# A helical minibinder against a bacterial DUF4325 protein

The target is a bacterial DUF4325 domain-containing protein: MALRIYLEKTVGENCSSIDDGIKVLHLISPELVKGASVEVDFKGVNSLLTPFLNACFGELLERFGREVTMTHVVMRNVSDEFLQRVNGYIDRKNEENTKNSDREMLQELFDEDDLTDISL

The starting design is a 70-residue minibinder: SKRDNWITATIITLITITIILKIIRKRIAELEAMAPSKKNDEEILHLQKKEKYFEVDFELHMADLDMLLN

Predicted starting complex, target first:
């Protein structure tokens, strides 16, 4: 029995911020650690912006890889447009060998400086 | 409005990525000007992967901006 996460009820109609992405990540990640699948329901969602995708799907790719993420994160009630946007995001990040977060990529450039939470 | 806030945040992010890319490209150029070595070649490759990462991230945020301005 798979957990179903309703994005609109969880973060609102616009999936746009880092904080929203982190909220959804924290619901998905424990299920994937257990080897379970999760259903993510897009009913009522009107936008998907890169800060959200980075904080949620980017981090899922980092932690679990493309295969686990695409197999076990099941998208429900998603328009063709948004399905293509999520799949396109995953493909572009996976092509980059993007198992590292924005923070990790910056750490080698700015070891002596603190990194801030920015919308990368 | 919330839309205006996201436009501003996206522009700031694009500027930030541009600065990061300048730093990476300058470092690559510095290493390329040095005598060839295995260590320098490996660092250049590593920096090129970072460069590609931020070039894609720039593209993604540009698409966000285009969406927000429509």
């Amino acid at each position: 029995m798979a957990l179903r996460i309703y994005l609109e009820k969880t973060v609102g109609e616009n999936c746009s911020s880092i904080d929203d992405g982190i909220k959804v990540l924290h619901l998905i990640s424990p299920e994937l650690v257990k080897g379970a699948s999760v259903e993510v329901d897009f009913k009522g969602v009107n936008s998907l912006l890169t800060p959200f995708l980075n904080a949620c799907f980017g981090e899922l790719l980092e932690r679990f890889g493309r295969e686990v993420t695409m197999t076990h994160v099941v998208m429900r009630n998603v328009s063709d447009e948004f399905l293509q946007r999520v799949n396109g995001y995953i493909d572009r990040k996976n092509e980059e060998n993007t198992k590292n977060s924005d923070r990790e990529m910056l750490q080698e450039l700015f070891d002596e400086d603190d990194l801030t939470d920015i919308s990368l | 409005s919330k839309r205006d806030n996201w436009i501003t945040a996206t522009i700031i992010t694009l500027i930030t990525i541009t600065i990061i890319l300048k730093i990476i490209r300058k470092r690559i150029a510095e290493l390329e000007a040095m005598a060839p070595s295995k260590k320098n070649d490996e660092e250049i490759l590593h920096l090129q992967k970072k460069e590609k990462y931020f070039e894609v991230d720039f593209e993604l945020h540009m698409a966000d901006l285009d969406m927000l301005l429509n």

The site runs from the target's loops at Ser16 and Leu49, past Thr50, and along a helical stretch rich in charged residues, including Arg85, Arg92 and Glu96. The binder's second helix supplies most of the starting contacts, and its first helix the rest. All structures and binding outcomes here are computed predictions, with no measurement behind them.

Each step changes two binder residues and is compared with the incumbent, the best design so far. Changes carry forward only when a variant replaces the incumbent.

## The second helix and its flanks

Step 1 changes lysine 50 to asparagine and histidine 61 to isoleucine. Lys50 lies against the target's Met105 and Leu109 and forms a salt bridge with Glu108, while His61 touches target Thr50 and Leu120. The pair is predicted to be harmless but brings no gain, so the incumbent stays. Asn50 only grazes the old partners, and Ile61 keeps Thr50 alone, suggesting that the salt bridge is dispensable.

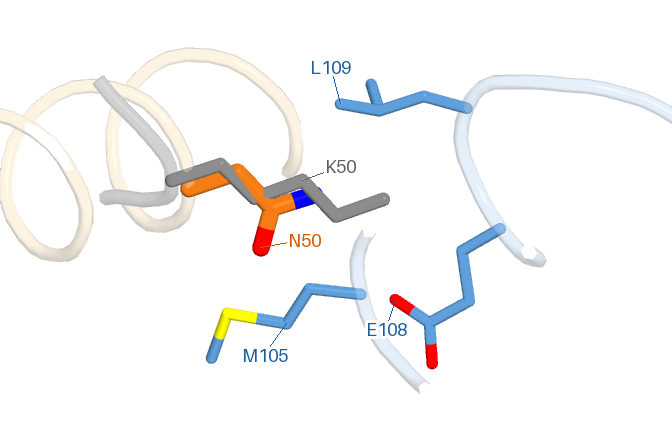
Lysine 50 to asparagine, with the old side chain gray, the new one orange, and target Met105, Glu108 and Leu109 blue. Each close-up shows one of several predicted models, with close polar atoms joined by dashes; the description keeps to bonds found in a majority of the models.

Step 2 changes lysine 50 to tyrosine and leucine 60 to glutamate. Leu60 rests on target Thr50 and Tyr89, with a backbone hydrogen bond to Thr50. The modelled interaction gets far weaker, and no reliable bound arrangement emerges. Since position 50 has already tolerated one replacement, the likelier cause is a charge placed where leucine provides nonpolar packing.

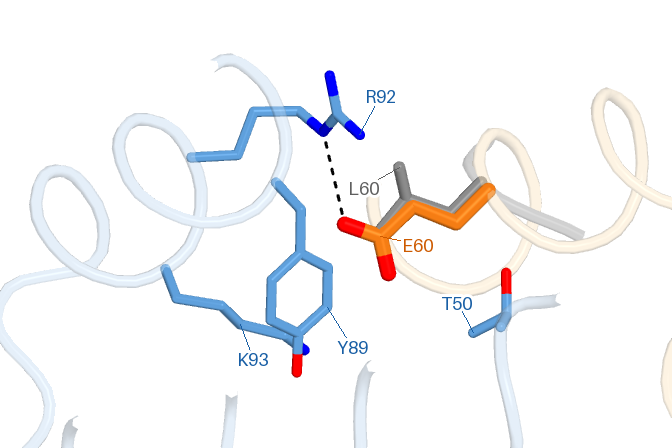
Leucine 60 to glutamate, beside target Thr50, Tyr89, Arg92 and Lys93.

Step 3, in the first helix, changes lysine 2 to aspartate and tryptophan 6 to methionine. Lys2 has no lasting partner, whereas Trp6 covers target Ser16, Ser17 and Leu49. The variant is expected to be a weaker binder, and its placement is uncertain. Flexible methionine may be a poor substitute for a broad ring against these loops.

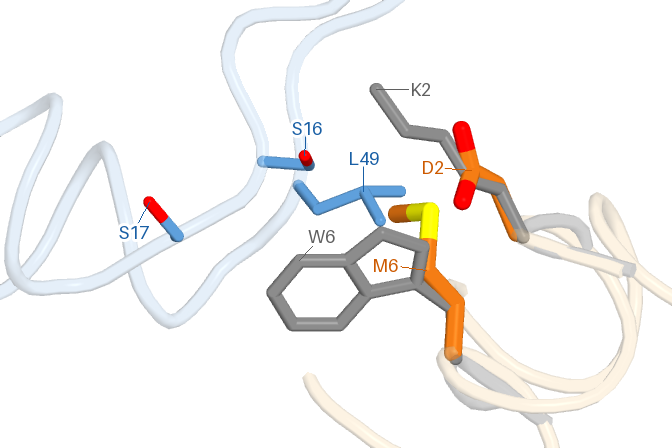
Tryptophan 6 to methionine and lysine 2 to aspartate, overlaid on the incumbent's pose with target Ser16, Ser17 and Leu49.

Step 4 changes lysine 52 to threonine and aspartate 57 to lysine. Lys52 brushes target Glu96. Asp57 hydrogen-bonds to target Asn54 and pairs with Lys93, though it also lies near Asp102. The calculation strongly disfavors the variant and cannot place it reliably. Reversing the charge at 57 plausibly turns attraction to Lys93 into repulsion.

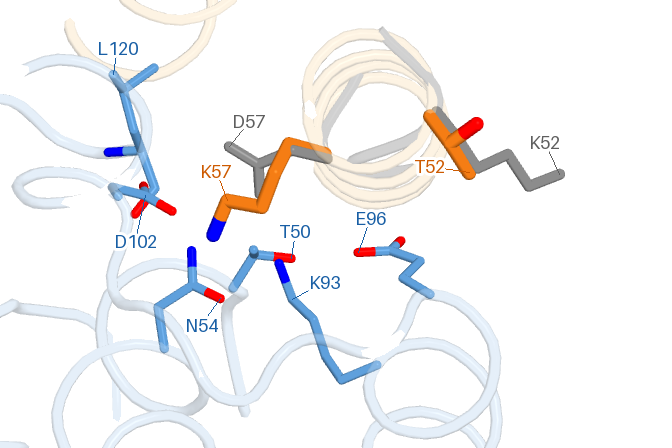
Aspartate 57 to lysine and lysine 52 to threonine, overlaid on the incumbent's pose with target Asn54, Lys93 and Glu96.

Step 5 changes phenylalanine 54 to leucine and aspartate 64 to glutamate. Phe54 touches target Met105. Asp64 sits against target Leu49, hydrogen-bonds to the backbone and side chain of Thr50, and forms a salt bridge with Arg85. The modelled interface deteriorates sharply, leaving no dependable pose. Glutamate keeps the charge but may overreach this compact network, although the lost ring at 54 could also matter.

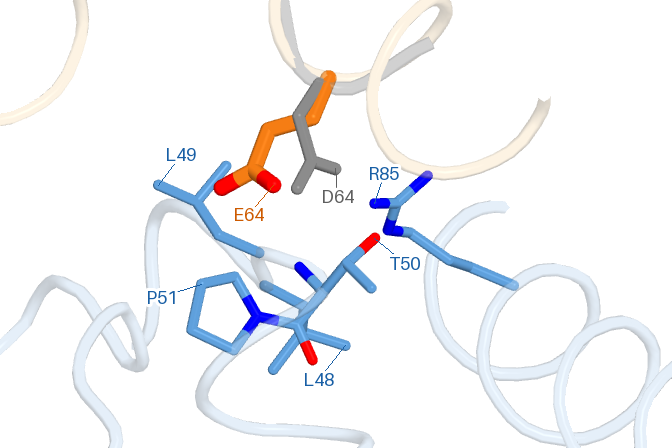
Aspartate 64 to glutamate, overlaid on the incumbent's pose with target Leu49, Thr50 and Arg85.

Step 6 changes histidine 46 to arginine and lysine 49 to leucine. His46 just reaches target Glu108, and Lys49 has no regular partner. The combination is predicted to be very harmful, and the binder's position becomes unclear. These sparse contacts do not explain the loss.

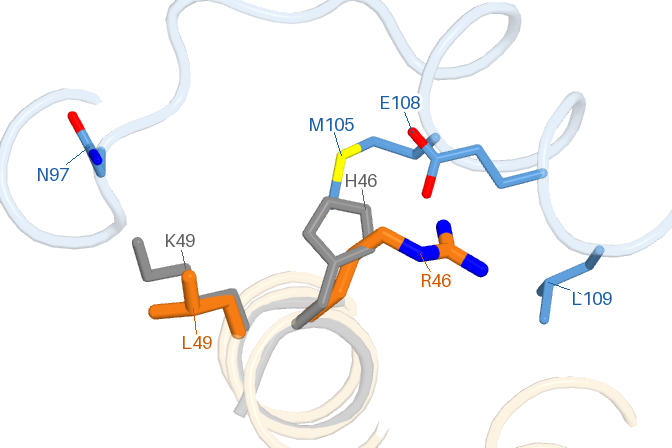
Histidine 46 to arginine and lysine 49 to leucine, overlaid on the incumbent's pose with target Met105, Glu108 and Leu109.

Step 7 changes isoleucine 20 to lysine and leucine 47 to tryptophan. Ile20, in the first helix, meets target Leu106, while Leu47, in the second, skims Leu109. The modelled interaction gets weaker, with no convincing docking. Either a charge against leucine or the bulk of tryptophan could be responsible.

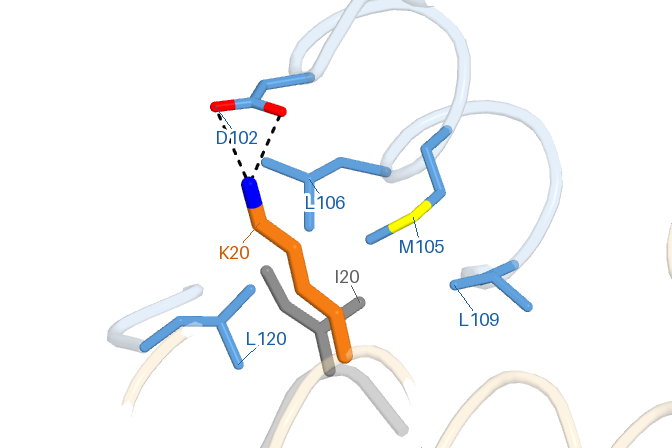
Isoleucine 20 to lysine, near target Met105, Leu106 and Leu109.

## Around the target's Thr50

Step 8 changes leucine 60 to phenylalanine and aspartate 64 to asparagine, both at positions that contact target Thr50. The result is expected to be a much weaker binder and has no well-defined pose. Neutral asparagine cannot form the salt bridge with target Arg85, and phenylalanine may crowd the space beside Tyr89.

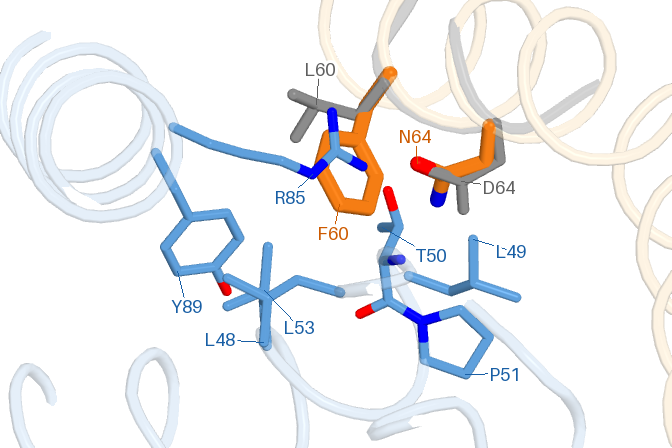
Leucine 60 to phenylalanine and aspartate 64 to asparagine, overlaid on the incumbent's pose with target Thr50, Arg85 and Tyr89.

Step 9 changes tyrosine 53 to glycine and aspartate 64 to phenylalanine. Tyr53 lies on target Thr98 and Met105 and hydrogen-bonds to Asp102, while Asp64 links Thr50 and Arg85. This pair is heavily disfavored by the calculation, and no trustworthy complex forms. Phenylalanine cannot supply aspartate's polar bonds, and glycine both removes packing and tends to loosen helices, so either may contribute.

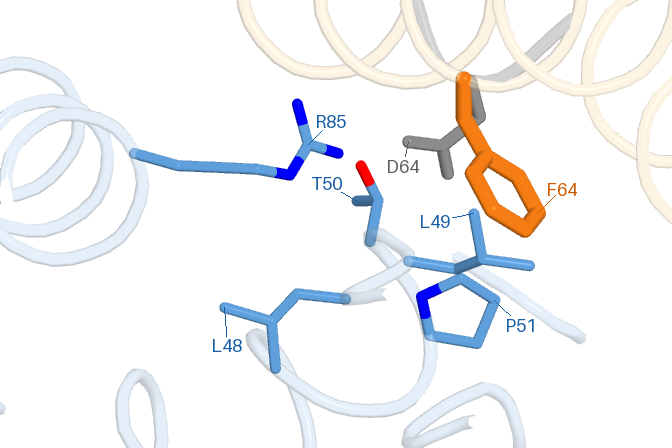
Aspartate 64 to phenylalanine, overlaid on the incumbent's pose with target Leu49, Thr50 and Arg85.

## The charged helical face and nearby loops

Step 10 changes lysine 52 to asparagine and alanine 63 to serine. Lys52 makes only glancing contact with target Glu96, and Ala63 has no steady partner. The modelled interface improves greatly, and the variant becomes the incumbent. Asn52 hydrogen-bonds to target Asn100 and the backbone of Glu96 and rests against Lys99, while Ser63 lightly touches Arg85.

The binder also shifts. Its Leu45 now meets target Arg103 and Glu104, and its Asp41 makes a backbone hydrogen bond to Gln107. Binder Ile20, Ile23 and Ile24 leave target Leu106, Phe110 and Leu109. Asparagine's short amide, both donor and acceptor, seems well suited to this polar surface, although its effect cannot be separated from the serine's.

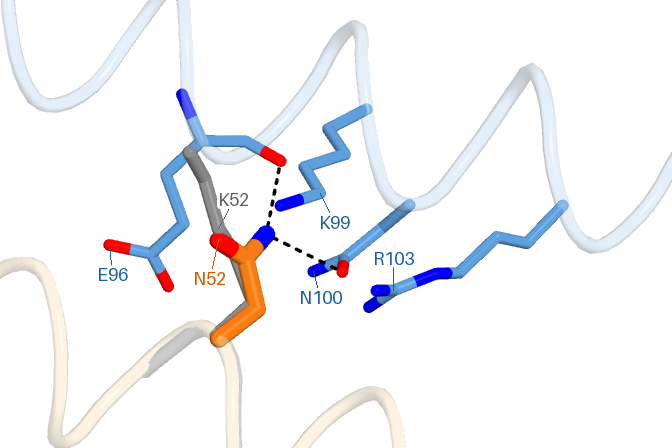
Lysine 52 to asparagine, with the earlier binder overlaid on the variant's pose beside target Glu96, Lys99 and Asn100.

Step 11 changes tryptophan 6 to phenylalanine and glutamine 48 to histidine. Trp6 now touches target Asn14, Ser16 and Leu49, and Gln48 lies against Arg103 with a backbone hydrogen bond. The changes are predicted to be very harmful, leaving the pose unresolved. As in step 3, a smaller residue at 6 may cover the loops poorly, but the histidine could share the blame.

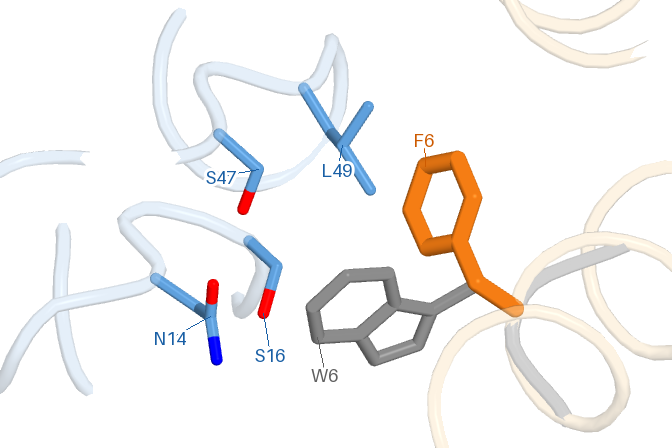
Tryptophan 6 to phenylalanine, overlaid on the incumbent's pose with target Asn14, Ser16 and Leu49.

Step 12 changes valine 56 to arginine and methionine 67 to histidine. Val56 nestles against target Arg92 and Glu96, while Met67 grazes Leu48, Leu49, Glu81 and Arg85. The modelled interaction gets much weaker, and no clear placement survives. A long, positive side chain at 56 may crowd and repel Arg92, and histidine may be too polar for the leucines.

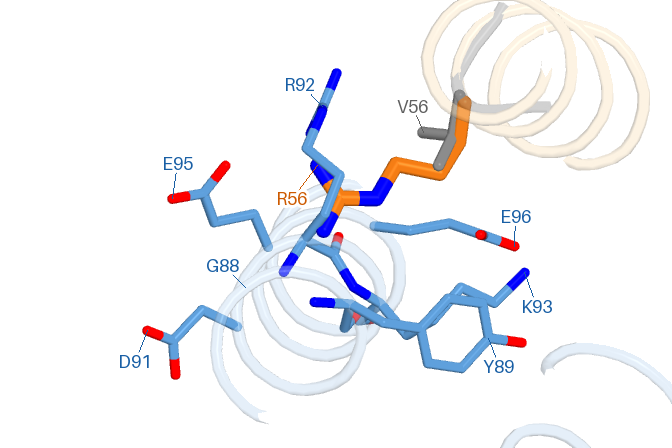
Valine 56 to arginine, overlaid on the incumbent's pose with target Tyr89, Arg92 and Glu96.

Step 13 changes asparagine 52 to arginine and glutamate 59 to aspartate. Asn52 bonds to target Glu96 and Asn100, and Glu59 forms a salt bridge with Arg92. The calculation strongly disfavors the pair. Asp59 keeps the bridge, but Arg52 merely brushes target Lys99 and Asn100, and binder residues 41, 48 and 56 lose contacts. The missing amide bonds at 52 are the likelier cause.

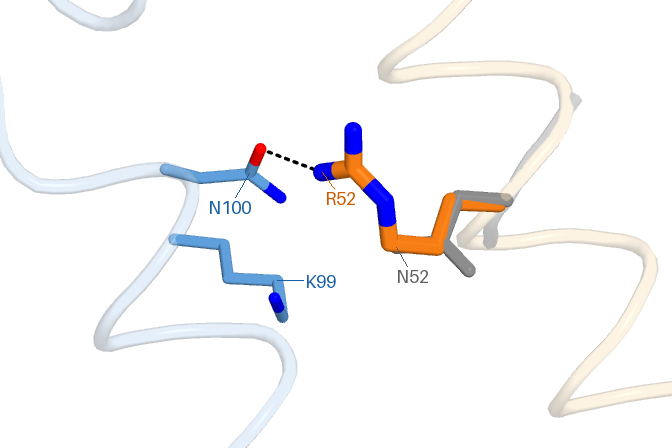
Asparagine 52 to arginine, with the earlier binder overlaid on the variant's pose beside target Lys99 and Asn100.

Step 14 changes leucine 45 to tyrosine and lysine 49 to tyrosine. Leu45 touches target Arg103, Glu104 and Gln107, while Lys49 now lies along Asn100 and pairs with Glu104. This variant is expected to be a weaker binder. Tyr45 keeps the same partners, but Tyr49 retains only Asn100, and binder Asp41 and Tyr53 lose contacts. The broken salt bridge may account for part of the decline.

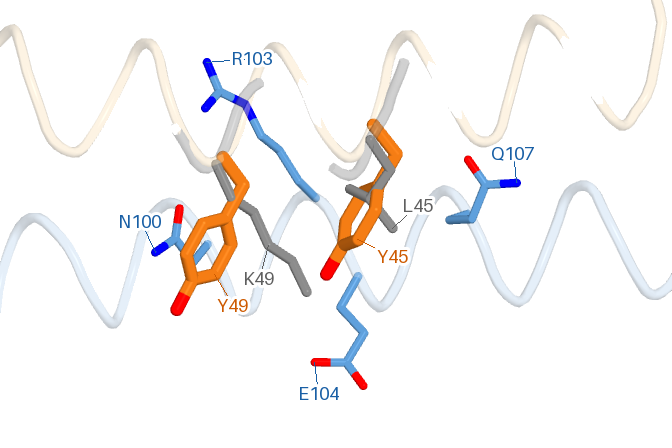
Leucine 45 to tyrosine and lysine 49 to tyrosine, with target Asn100, Arg103, Glu104 and Gln107.

Step 15 changes lysine 49 to asparagine and glutamate 59 to arginine, replacing the salt-bridge partners of target Glu104 and Arg92. The modelled interface deteriorates severely, with no reliable geometry. Arg59 probably repels Arg92, and Asn49 may be too short to reach Glu104.

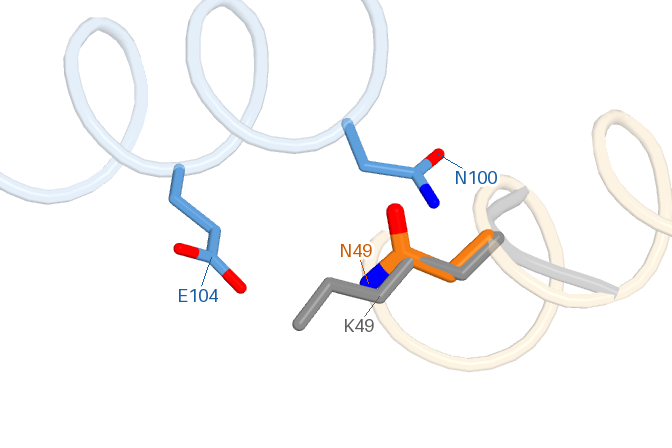
Lysine 49 to asparagine, overlaid on the incumbent's pose with target Asn100 and Glu104.

## Along the second helix, center and ends

Step 16 changes histidine 61 to asparagine and aspartate 64 to lysine. Both original residues touch target Thr50, and Asp64 also pairs with Arg85. The combination is predicted to be very harmful, and docking becomes uncertain. Because position 61 accepts isoleucine in step 1, suspicion falls on Lys64, which would put a positive charge beside Arg85.

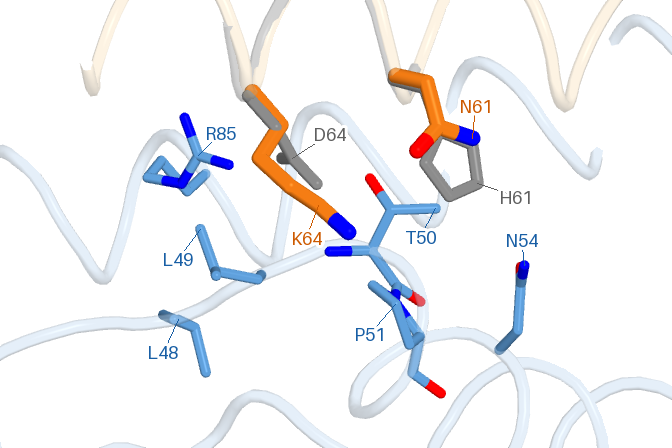
Aspartate 64 to lysine and histidine 61 to asparagine, overlaid on the incumbent's pose with target Thr50, Asn54 and Arg85.

Step 17 changes lysine 49 to histidine and aspartate 57 to asparagine. Lys49 pairs with target Glu104, and Asp57 hydrogen-bonds to Asn54. The modelled interaction is about as strong as before, and the incumbent stays. His49 touches Asn100 and hydrogen-bonds to Glu104, Asn57 keeps the bond to Asn54, and binder Glu55 gains a salt bridge with target Lys99. In this pose, hydrogen bonding appears able to stand in for charge at both positions.

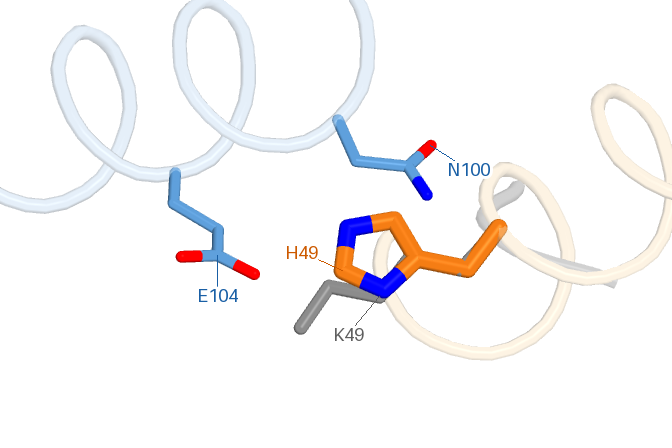
Lysine 49 to histidine, beside target Asn100 and Glu104.

Step 18 changes aspartate 41 to lysine and methionine 67 to phenylalanine. Asp41 makes a backbone hydrogen bond to target Gln107 but lies near the like charge of Asp111, and Met67 only skims the region around target Leu49. The variant is expected to be a stronger binder and becomes the incumbent. Lys41 forms a salt bridge with target Asp114. Phe67 settles against target Ser47, Leu49 and Phe82, and binder Leu68 also reaches Leu49. Better charge matching and fuller nonpolar packing may both contribute.

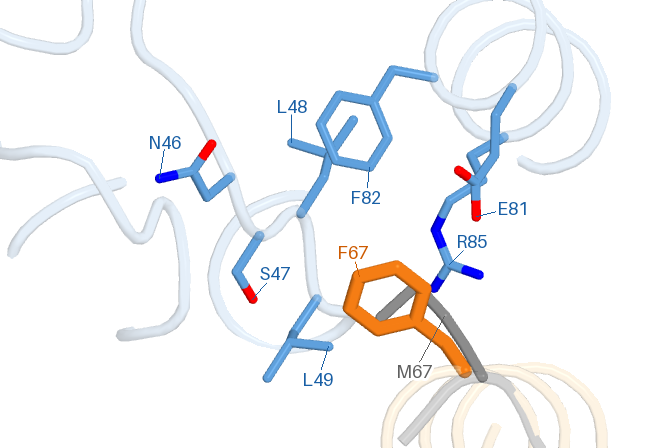
Methionine 67 to phenylalanine, among target Ser47, Leu49, Phe82 and Arg85.

Step 19 changes glutamate 55 to methionine and valine 56 to alanine. Glu55 hardly reaches target Lys99, whereas Val56 sits against Arg92 and Glu96. The modelled interface deteriorates greatly. Met55 finds no stable partner, Ala56 keeps only Arg92, and the pose shifts. Binder Gln48 loses its hydrogen bond to target Arg103, and binder Asn52 parts from Glu96. Valine's bulk may help hold these neighbors in register.

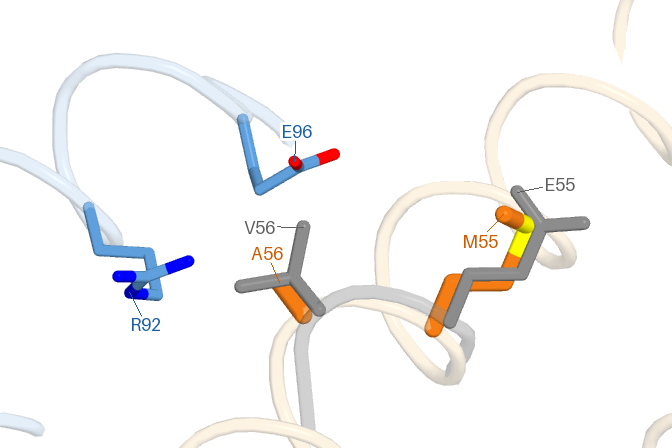
Valine 56 to alanine and glutamate 55 to methionine, with the earlier binder overlaid on the variant's pose beside target Arg92 and Glu96.

## The whole interface

The best design comes from step 18 and is expected to be a much stronger binder than the start. It carries Lys41, Asn52, Ser63 and Phe67, and in its model Ser63 hydrogen-bonds to target Arg85.

Its sequence is: SKRDNWITATIITLITITIILKIIRKRIAELEAMAPSKKNKEEILHLQKKENYFEVDFELHMSDLDFLLN

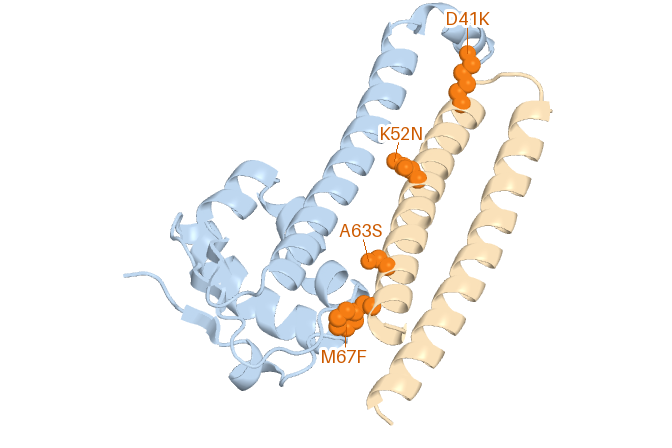
The final complex, with the target pale blue, the binder pale orange, and side chains that differ from the start as orange spheres.

Because the changes come in pairs, preferences at single positions remain inferences. Near the target's Thr50, the predictions favor a binder with aspartate at 64 to link Thr50 and Arg85, leucine at 60 against Tyr89, and aromatic rings at 6 and 67 beside Leu49. Along the target's helical face, they favor valine at 56, an acid at 59 for Arg92, asparagine at 52 for Glu96 and Asn100, a hydrogen-bond donor at 49 that reaches Glu104, and a positive charge at 41 for Asp114.

Binder positions 50 and 61 show some tolerance in the starting pose, and 57 accepts a neutral amide in the later one. The calculation disfavors variants that reverse the charge at 57, 59 or 64, put a charge at 56 or 60, shrink Trp6 or Val56, or replace Asp64 even with glutamate or asparagine.